# A nanobody against A3DCH1, mutation by mutation

The target was the protein with UniProt accession A3DCH1.

Target sequence: NDLLYERTFDEGLCFPWHTCEDSGGKCDFAVVDVPGEPGNKAFRLTVIDKGQNKWSVQMRHRGITLEQGHTYTVRFTIWSDKSCRVYAKIGQMGEPYTEYWNNNWNPFNLTPGQKLTVEQNFTMNYPTDDTCEFTFHLGGELAAGTPYYVYLDDVSLYDP

Starting nanobody, numbered sequentially rather than by an antibody scheme: QLQLVESGGGLVQPGGSLRLSCEASGFTFSSYSMSWYRQAPGKQRELVAFISSGGTTTYADSVKGRFTISRDNAKNTVYLQMNSLRPEDTAIYYCAKDRGTPWGTEDYWGKGTPVTVSS

Folding the sequences together gives this model.
Amino acid sequence: NDLLYERTFDEGLCFPWHTCEDSGGKCDFAVVDVPGEPGNKAFRLTVIDKGQNKWSVQMRHRGITLEQGHTYTVRFTIWSDKSCRVYAKIGQMGEPYTEYWNNNWNPFNLTPGQKLTVEQNFTMNYPTDDTCEFTFHLGGELAAGTPYYVYLDDVSLYDP
Amino acid sequence: QLQLVESGGGLVQPGGSLRLSCEASGFTFSSYSMSWYRQAPGKQRELVAFISSGGTTTYADSVKGRFTISRDNAKNTVYLQMNSLRPEDTAIYYCAKDRGTPWGTEDYWGKGTPVTVSS
């Protein structure tokens, strides 16, 4: 059972994936063909201005409920045309902003020309929470020289 | 004093139309993405439509082709044009703006404007 509504983007749709622009951050998005992969599309974030803070540029999927005691598998493929970092997390979209998964507070490093595929498990040890989002922070010190692209594909939050 | 004020809701028959407005103040409106969410009784608040600062939009499948989000930066206003309304569109509609925090962003919400679609 997957908690994400849109995972592959292959039909050209991205909802409910959308962006956040804050504290001088500026970005936009599109669903685009992946070069050399007929029929495969990805969510492309354009980072236009990095803004002041790591959270100033985001791509995110909301509408997630995490159930206490469940162990989830987080999986995604992400790449960029520039060297940059991405801080990925699954957690509350409002106060107190508890992060239930965040790769042990470590951003991922992206290297141009290399797709990164991440697969990790986490167990929801907190009470069931229906205020969750899966988000990628790309602003501030995480960013490369703007403008540039970050691509997301085959994203999943699986509950066996 | 950030403020989001929704208006334009009401009672409408199936197949009718409504235009919601959200007037914003207290921030540089043109620099931020804006969203419409809705919440029906007993259901979670759900994203309906999104518009980036650059004008790129995305819509929930349940409203695609019937609802249109737009913005007028000169008036600090985001709109939701709702056509071909159905009983399942009955909800309180909220306009939202991202609000930065050290841990990420949370949406700042208006009070909402109720929409009832009923014969």

All structures and binding outcomes here were predicted by computer, and none was measured.

## Round 1: p.Ser31Asp and p.Asp107Glu

With p.Ser31Asp in the binder's CDR1 and p.Asp107Glu in its CDR3, predicted binding was far stronger, and this design became the current lead. Binder position 31 only grazed target Glu21, before and after. The binder's Asp107 had formed salt bridges with target Arg60 and Arg62, whereas the longer glutamate paired with Arg62 alone.

Nearby, the backbone hydrogen bond to target Trp55 passed from binder Thr101 to Gly104, and Thr101 bonded to target Tyr97. The longer acid may have let CDR3 settle more favorably, but neither mutation was tested alone.

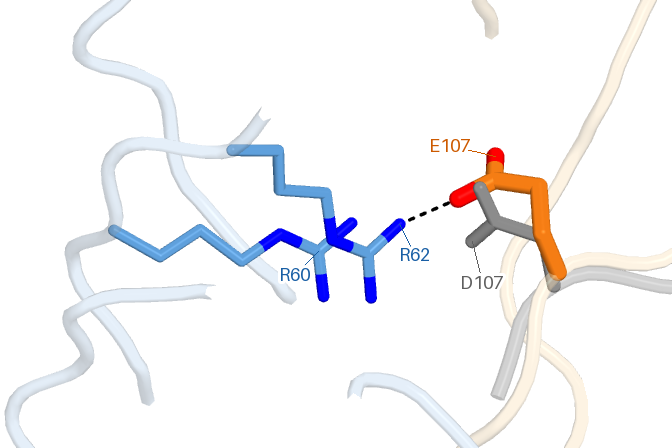
The p.Asp107Glu site beside target Arg60 and Arg62, with the old side chain gray, the new one orange and target residues blue. Each close-up shows one of several predicted models, with close polar atoms joined by dashes; some don't hold up in repeat predictions, and the text doesn't count them.

## Round 2: p.Gly54Ser, p.Thr56Ser and p.Gly100Asn

Combining p.Gly54Ser and p.Thr56Ser in CDR2 with p.Gly100Asn in CDR3 ranked far worse than the current lead. Binder Ser54 rested against target Asp28, which glycine had only brushed, and binder Ser56 kept threonine's contacts with target Asp28 and Phe29.

Binder Gly100 had hydrogen-bonded through its backbone to target Asp22. Asparagine instead lay against that residue and bonded to target Ser23 and Trp55, while binder Gly104 lost its bond to Trp55. The amide may have disturbed the loop, although the mutations' effects could not be separated.

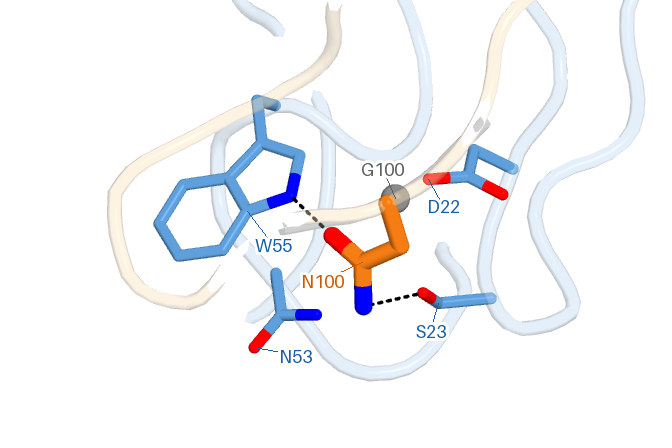
The p.Gly100Asn site with target Asp22, Ser23, Asn53 and Trp55.

## Round 3: p.Phe50Trp, p.Asp98Met and p.Glu106Phe

The mutations p.Phe50Trp in CDR2 and p.Asp98Met and p.Glu106Phe in CDR3 sent computed binding sharply down. The binder could not be placed reliably, so only the old contacts offered clues. Binder Phe50 had nestled against target His18, Thr19 and Phe29, binder Asp98 had formed a salt bridge with target Arg60, and binder Glu106 had made little contact. Tryptophan may have been too large, and neutral methionine could not replace a charge pair.

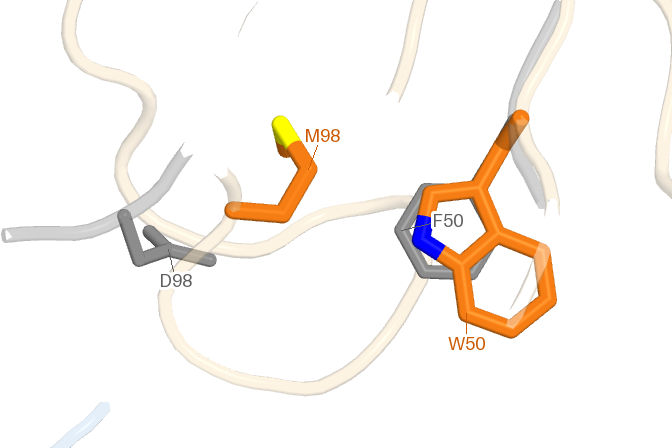
The p.Phe50Trp and p.Asp98Met sites, with the old binder laid onto the new pose and no target residue near enough to draw.

## Round 4: p.Ser33His, p.Ser52Ile and p.Gly100Ile

Together, p.Ser33His, p.Ser52Ile and p.Gly100Ile, one in each CDR, were predicted to impair binding severely. In the current lead, these positions hydrogen-bonded to target Glu21, Asp28 and Asp22, respectively. The variant had no trustworthy binding arrangement, plausibly because bulky side chains fitted poorly where small residues had approached these acids.

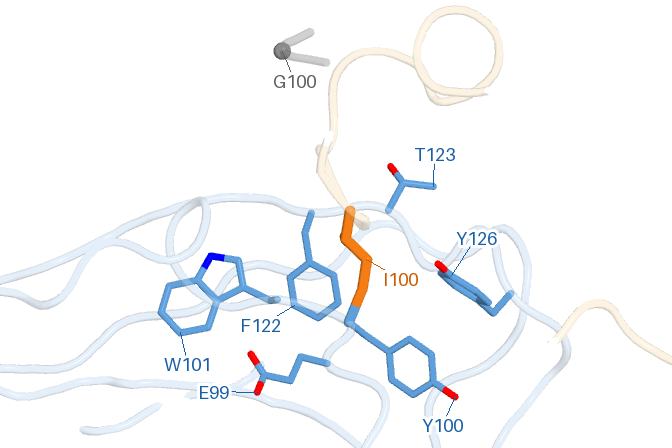
The p.Gly100Ile site, with the old binder overlaid on the new pose, near target Glu99, Tyr100, Trp101, Phe122, Thr123 and Tyr126.

## Round 5: p.Gly54Arg, p.Thr56Ser and p.Gly100Asn

With p.Gly54Arg, p.Thr56Ser and p.Gly100Asn, predicted binding was far weaker, and the current lead stayed. The complex was too uncertain to show what became of the old contacts with target Asp22, Asp28 and Phe29. This design differed from round 2 only at binder position 54, so suspicion fell on the shared mutations, without clearing the arginine.

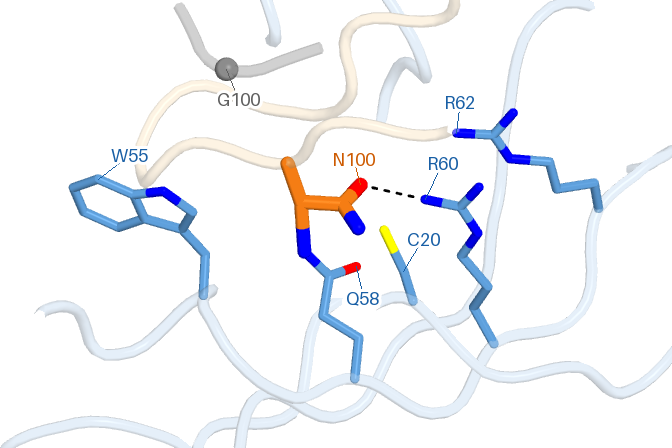
The p.Gly100Asn site, with the old binder overlaid on the new pose, near target Cys20, Trp55, Gln58, Arg60 and Arg62.

## Round 6: p.Gly55Asp, p.Thr56Ser and p.Gly100Ser

The set p.Gly55Asp, p.Thr56Ser and p.Gly100Ser ranked better and was carried forward. Binder position 55, in CDR2, had no lasting target contact as either residue. Binder Ser56 preserved the contacts with target Asp28 and Phe29 and added a hydrogen bond to the latter's backbone. Binder Ser100 bonded to target Asp22 and Ser23, where glycine had bonded only to Asp22.

A small hydroxyl seemed to suit this polar loop, though no single mutation could be credited. Since binder Ser56 was tolerated here, Asn100 became the likelier cause of the losses in rounds 2 and 5.

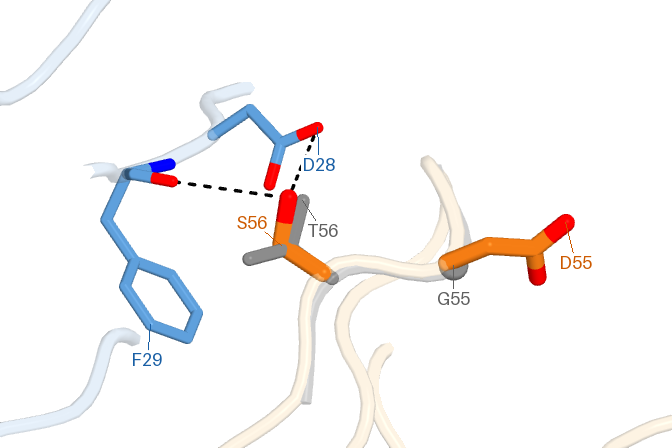
The p.Thr56Ser and p.Gly55Asp sites with target Asp28 and Phe29.

## Round 7: p.Ser35Gly, p.Phe50Trp and p.Asp55Gly

After p.Ser35Gly, p.Phe50Trp and p.Asp55Gly, computed binding fell far below that of the current lead. Binder positions 35 and 55 had no stable target contact in either design. Binder Trp50 still touched target His18 and bonded to the backbone of Thr19, but lost phenylalanine's packing against Thr19 and Phe29. Binder Ser52 and Ser56 also lost interactions with target Phe29. As in round 3, the larger ring may have fitted poorly, though it was not isolated.

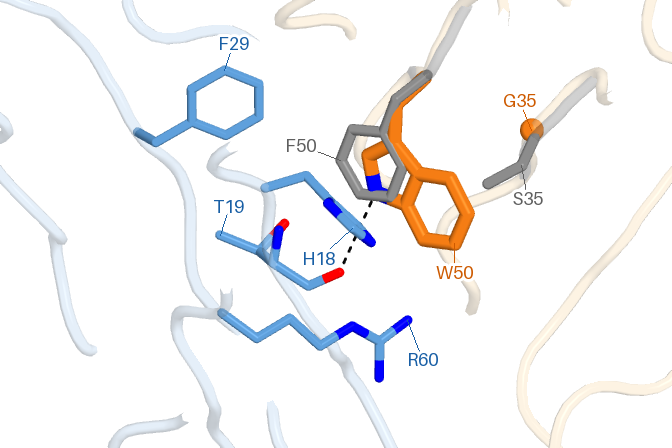
The p.Phe50Trp and p.Ser35Gly sites with target His18, Thr19, Phe29 and Arg60.

## Round 8: p.Ser35Tyr

On its own, p.Ser35Tyr in CDR1 left predicted binding essentially unchanged and was not kept. Unlike serine, tyrosine reached the target, meeting His18 with its ring and hydrogen-bonding to Arg60. However, binder Leu47 lost contact with target His18, and binder Thr105 lost its bond to target Gln58. The gains and losses may have cancelled.

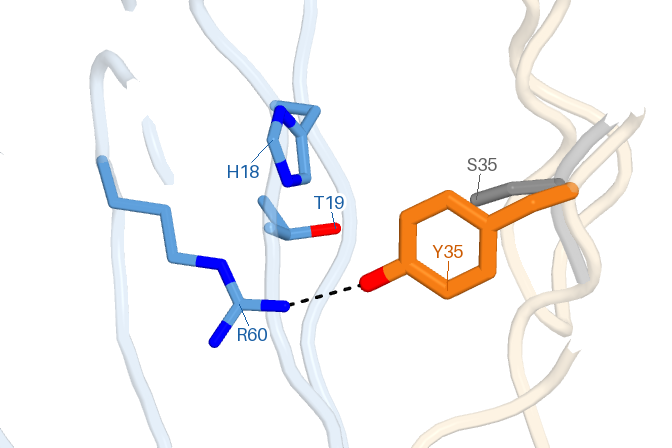
The p.Ser35Tyr site with target His18, Thr19 and Arg60.

## Round 9: p.Asp55Gly and p.Asp98Glu

Pairing p.Asp55Gly with p.Asp98Glu ranked worse than the current lead. Binder Gly55 only skimmed target Asp28. Binder Glu98 retained aspartate's contacts with target Cys20 and Arg60 and added a salt bridge to Arg62. Meanwhile, binder Leu47, Ser52 and Gly104 lost contacts with target His18, Phe29 and Trp55, respectively. The longer acid may have gained its extra charge pair at the expense of the surrounding fit, but the blame could not be assigned from this pair alone.

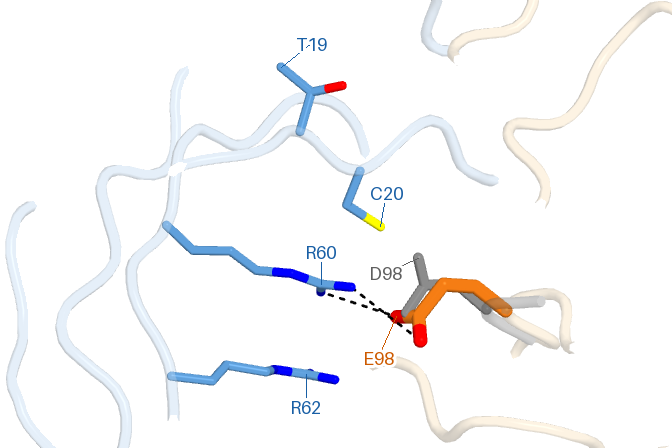
The p.Asp98Glu site with target Thr19, Cys20, Arg60 and Arg62.

## Round 10: p.Gly54Tyr and p.Asp55Gly

The CDR2 mutations p.Gly54Tyr and p.Asp55Gly ranked about level with the current lead, which was retained. Where binder Gly54 had hardly reached the target, tyrosine spread across target Lys26, Cys27, Asp28 and Ile48. Binder position 55 remained disengaged, and binder Ser56 lost its bond to the backbone of target Phe29. There appeared to be room for a ring, but the broader contact brought no net predicted benefit.

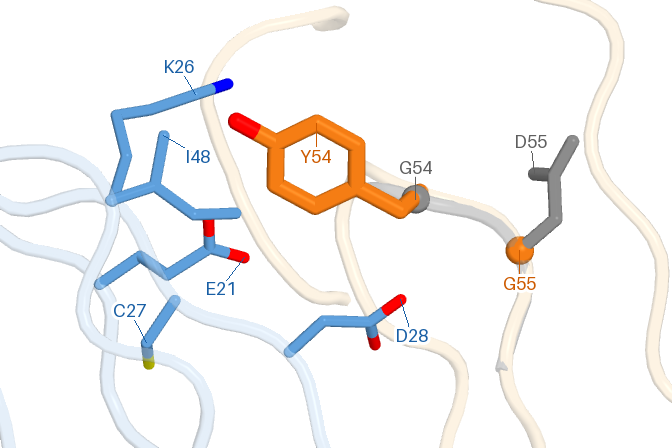
The p.Gly54Tyr and p.Asp55Gly sites with target Glu21, Lys26, Cys27, Asp28 and Ile48.

## Round 11: p.Asp55Gly and p.Arg99Thr

With p.Asp55Gly in CDR2 and p.Arg99Thr in CDR3, predicted binding was weaker, and both were discarded. Binder position 55 still had no steady partner, and position 99 merely brushed target Asp22 as either residue. These direct contacts did not explain the decline. The effect may have been indirect, since binder Ser52 and Ser56 lost interactions with target Phe29, and binder Thr105 lost its backbone bond to target Tyr97.

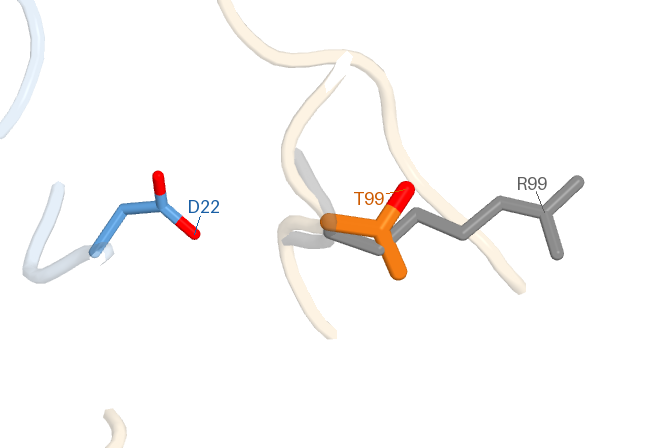
The p.Arg99Thr site with target Asp22.

## Round 12: p.Ser35Tyr and p.Gly54Ser

Introducing p.Ser35Tyr with p.Gly54Ser was predicted to improve binding slightly, and the design became the current lead. Binder Tyr35 again engaged target His18 and Arg60, with the same losses as in round 8. Binder Ser54 turned a glancing contact with target Asp28 into closer packing. Because tyrosine alone had been neutral, the serine probably supplied the small gain, by itself or in combination.

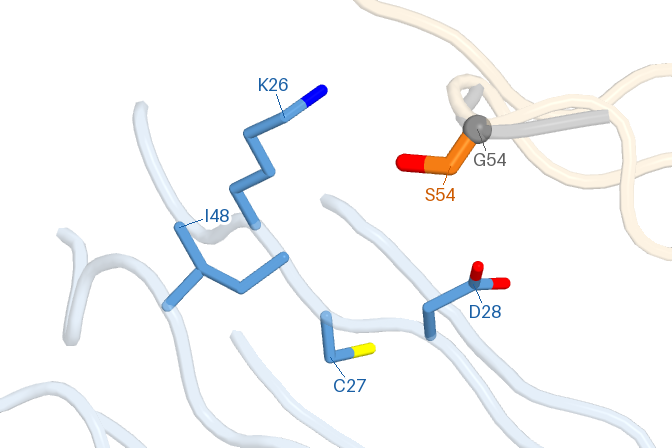
The p.Gly54Ser site with target Lys26, Cys27, Asp28 and Ile48.

## Round 13: p.Asp55Gly

Tested alone, p.Asp55Gly left computed binding about the same, so the current lead kept Asp55. Neither residue held a persistent target contact, and no other contacts changed. This suggested that the accompanying mutations had driven the outcomes of rounds 6, 7, 9 and 11, although the backgrounds differed.

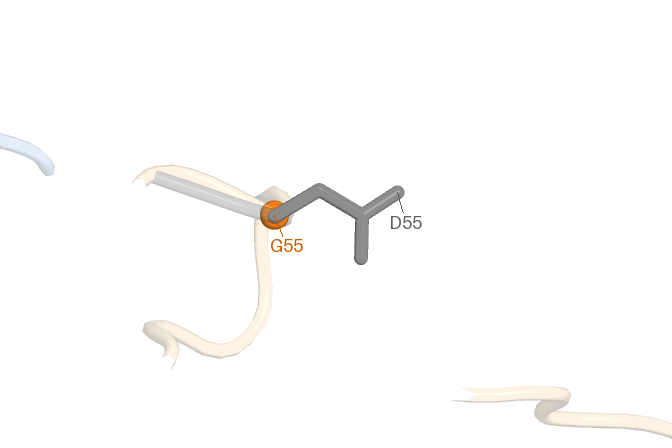
The p.Asp55Gly site, with no target residue close enough to draw.

## Round 14: p.Gly104Phe

The single CDR3 mutation p.Gly104Phe made predicted binding far weaker and was rejected. Binder Gly104 had hydrogen-bonded through its backbone to target Trp55, whereas the variant gave no dependable complex. Glycine permits close approaches and unusual backbone angles, so phenylalanine may have clashed or bent the loop out of shape.

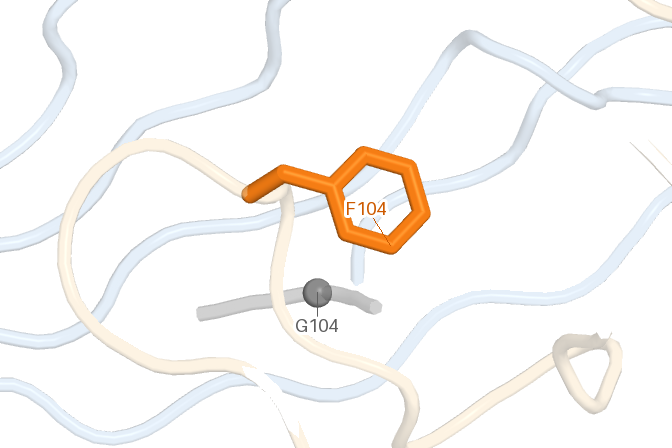
The p.Gly104Phe site, with the old binder laid onto the new pose and no target residue near enough to show.

## The final design and what the target wanted

The round 12 design was the best overall, ranking far better than the start, with a confidently predicted interface. It carried p.Ser31Asp, p.Ser35Tyr, p.Gly54Ser, p.Gly55Asp, p.Thr56Ser, p.Gly100Ser and p.Asp107Glu.

Final sequence: QLQLVESGGGLVQPGGSLRLSCEASGFTFSDYSMYWYRQAPGKQRELVAFISSSDSTTYADSVKGRFTISRDNAKNTVYLQMNSLRPEDTAIYYCAKDRSTPWGTEEYWGKGTPVTVSS

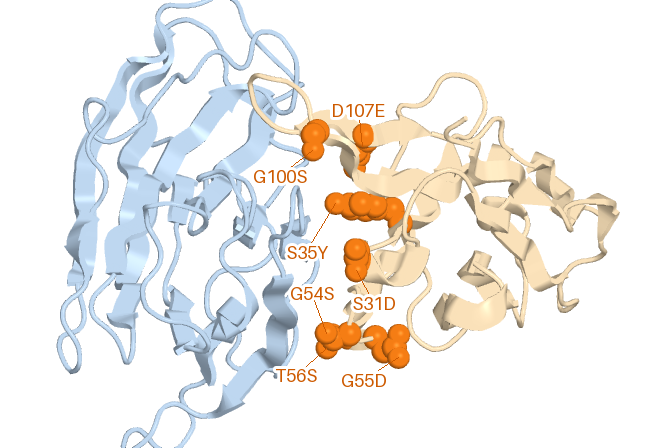
The whole final complex, with the target pale blue, the binder pale orange and side chains that differ from the start as orange spheres.

The predictions favored small polar side chains against the target's acidic stretch: binder Ser33 and Ser53 at target Glu21, binder Ser52, Ser54 and Ser56 at target Asp28, and binder Ser100 at target Asp22 and Ser23. Opposite target Arg60 and Arg62, they favored acids of particular lengths, binder Asp98 and Glu107. Binder Phe50 supplied aromatic packing against target His18, Thr19 and Phe29. In CDR3, binder Thr101, Trp103 and Thr105 engaged target Tyr97, and glycine at 104 brought the backbone up to target Trp55.

The clearest thing to avoid was a bulky residue at binder position 104. Less certainly, because they were tested in combinations, the predictions disfavored binder Trp50, Met98 or Glu98, Thr99, Asn100 or Ile100, and larger residues at 33 and 52. Binder positions 35, 54 and 55 were more forgiving. Overall, the predictions favored modest changes that preserved the fit of the loops, and extra contacts alone did not ensure stronger computed binding.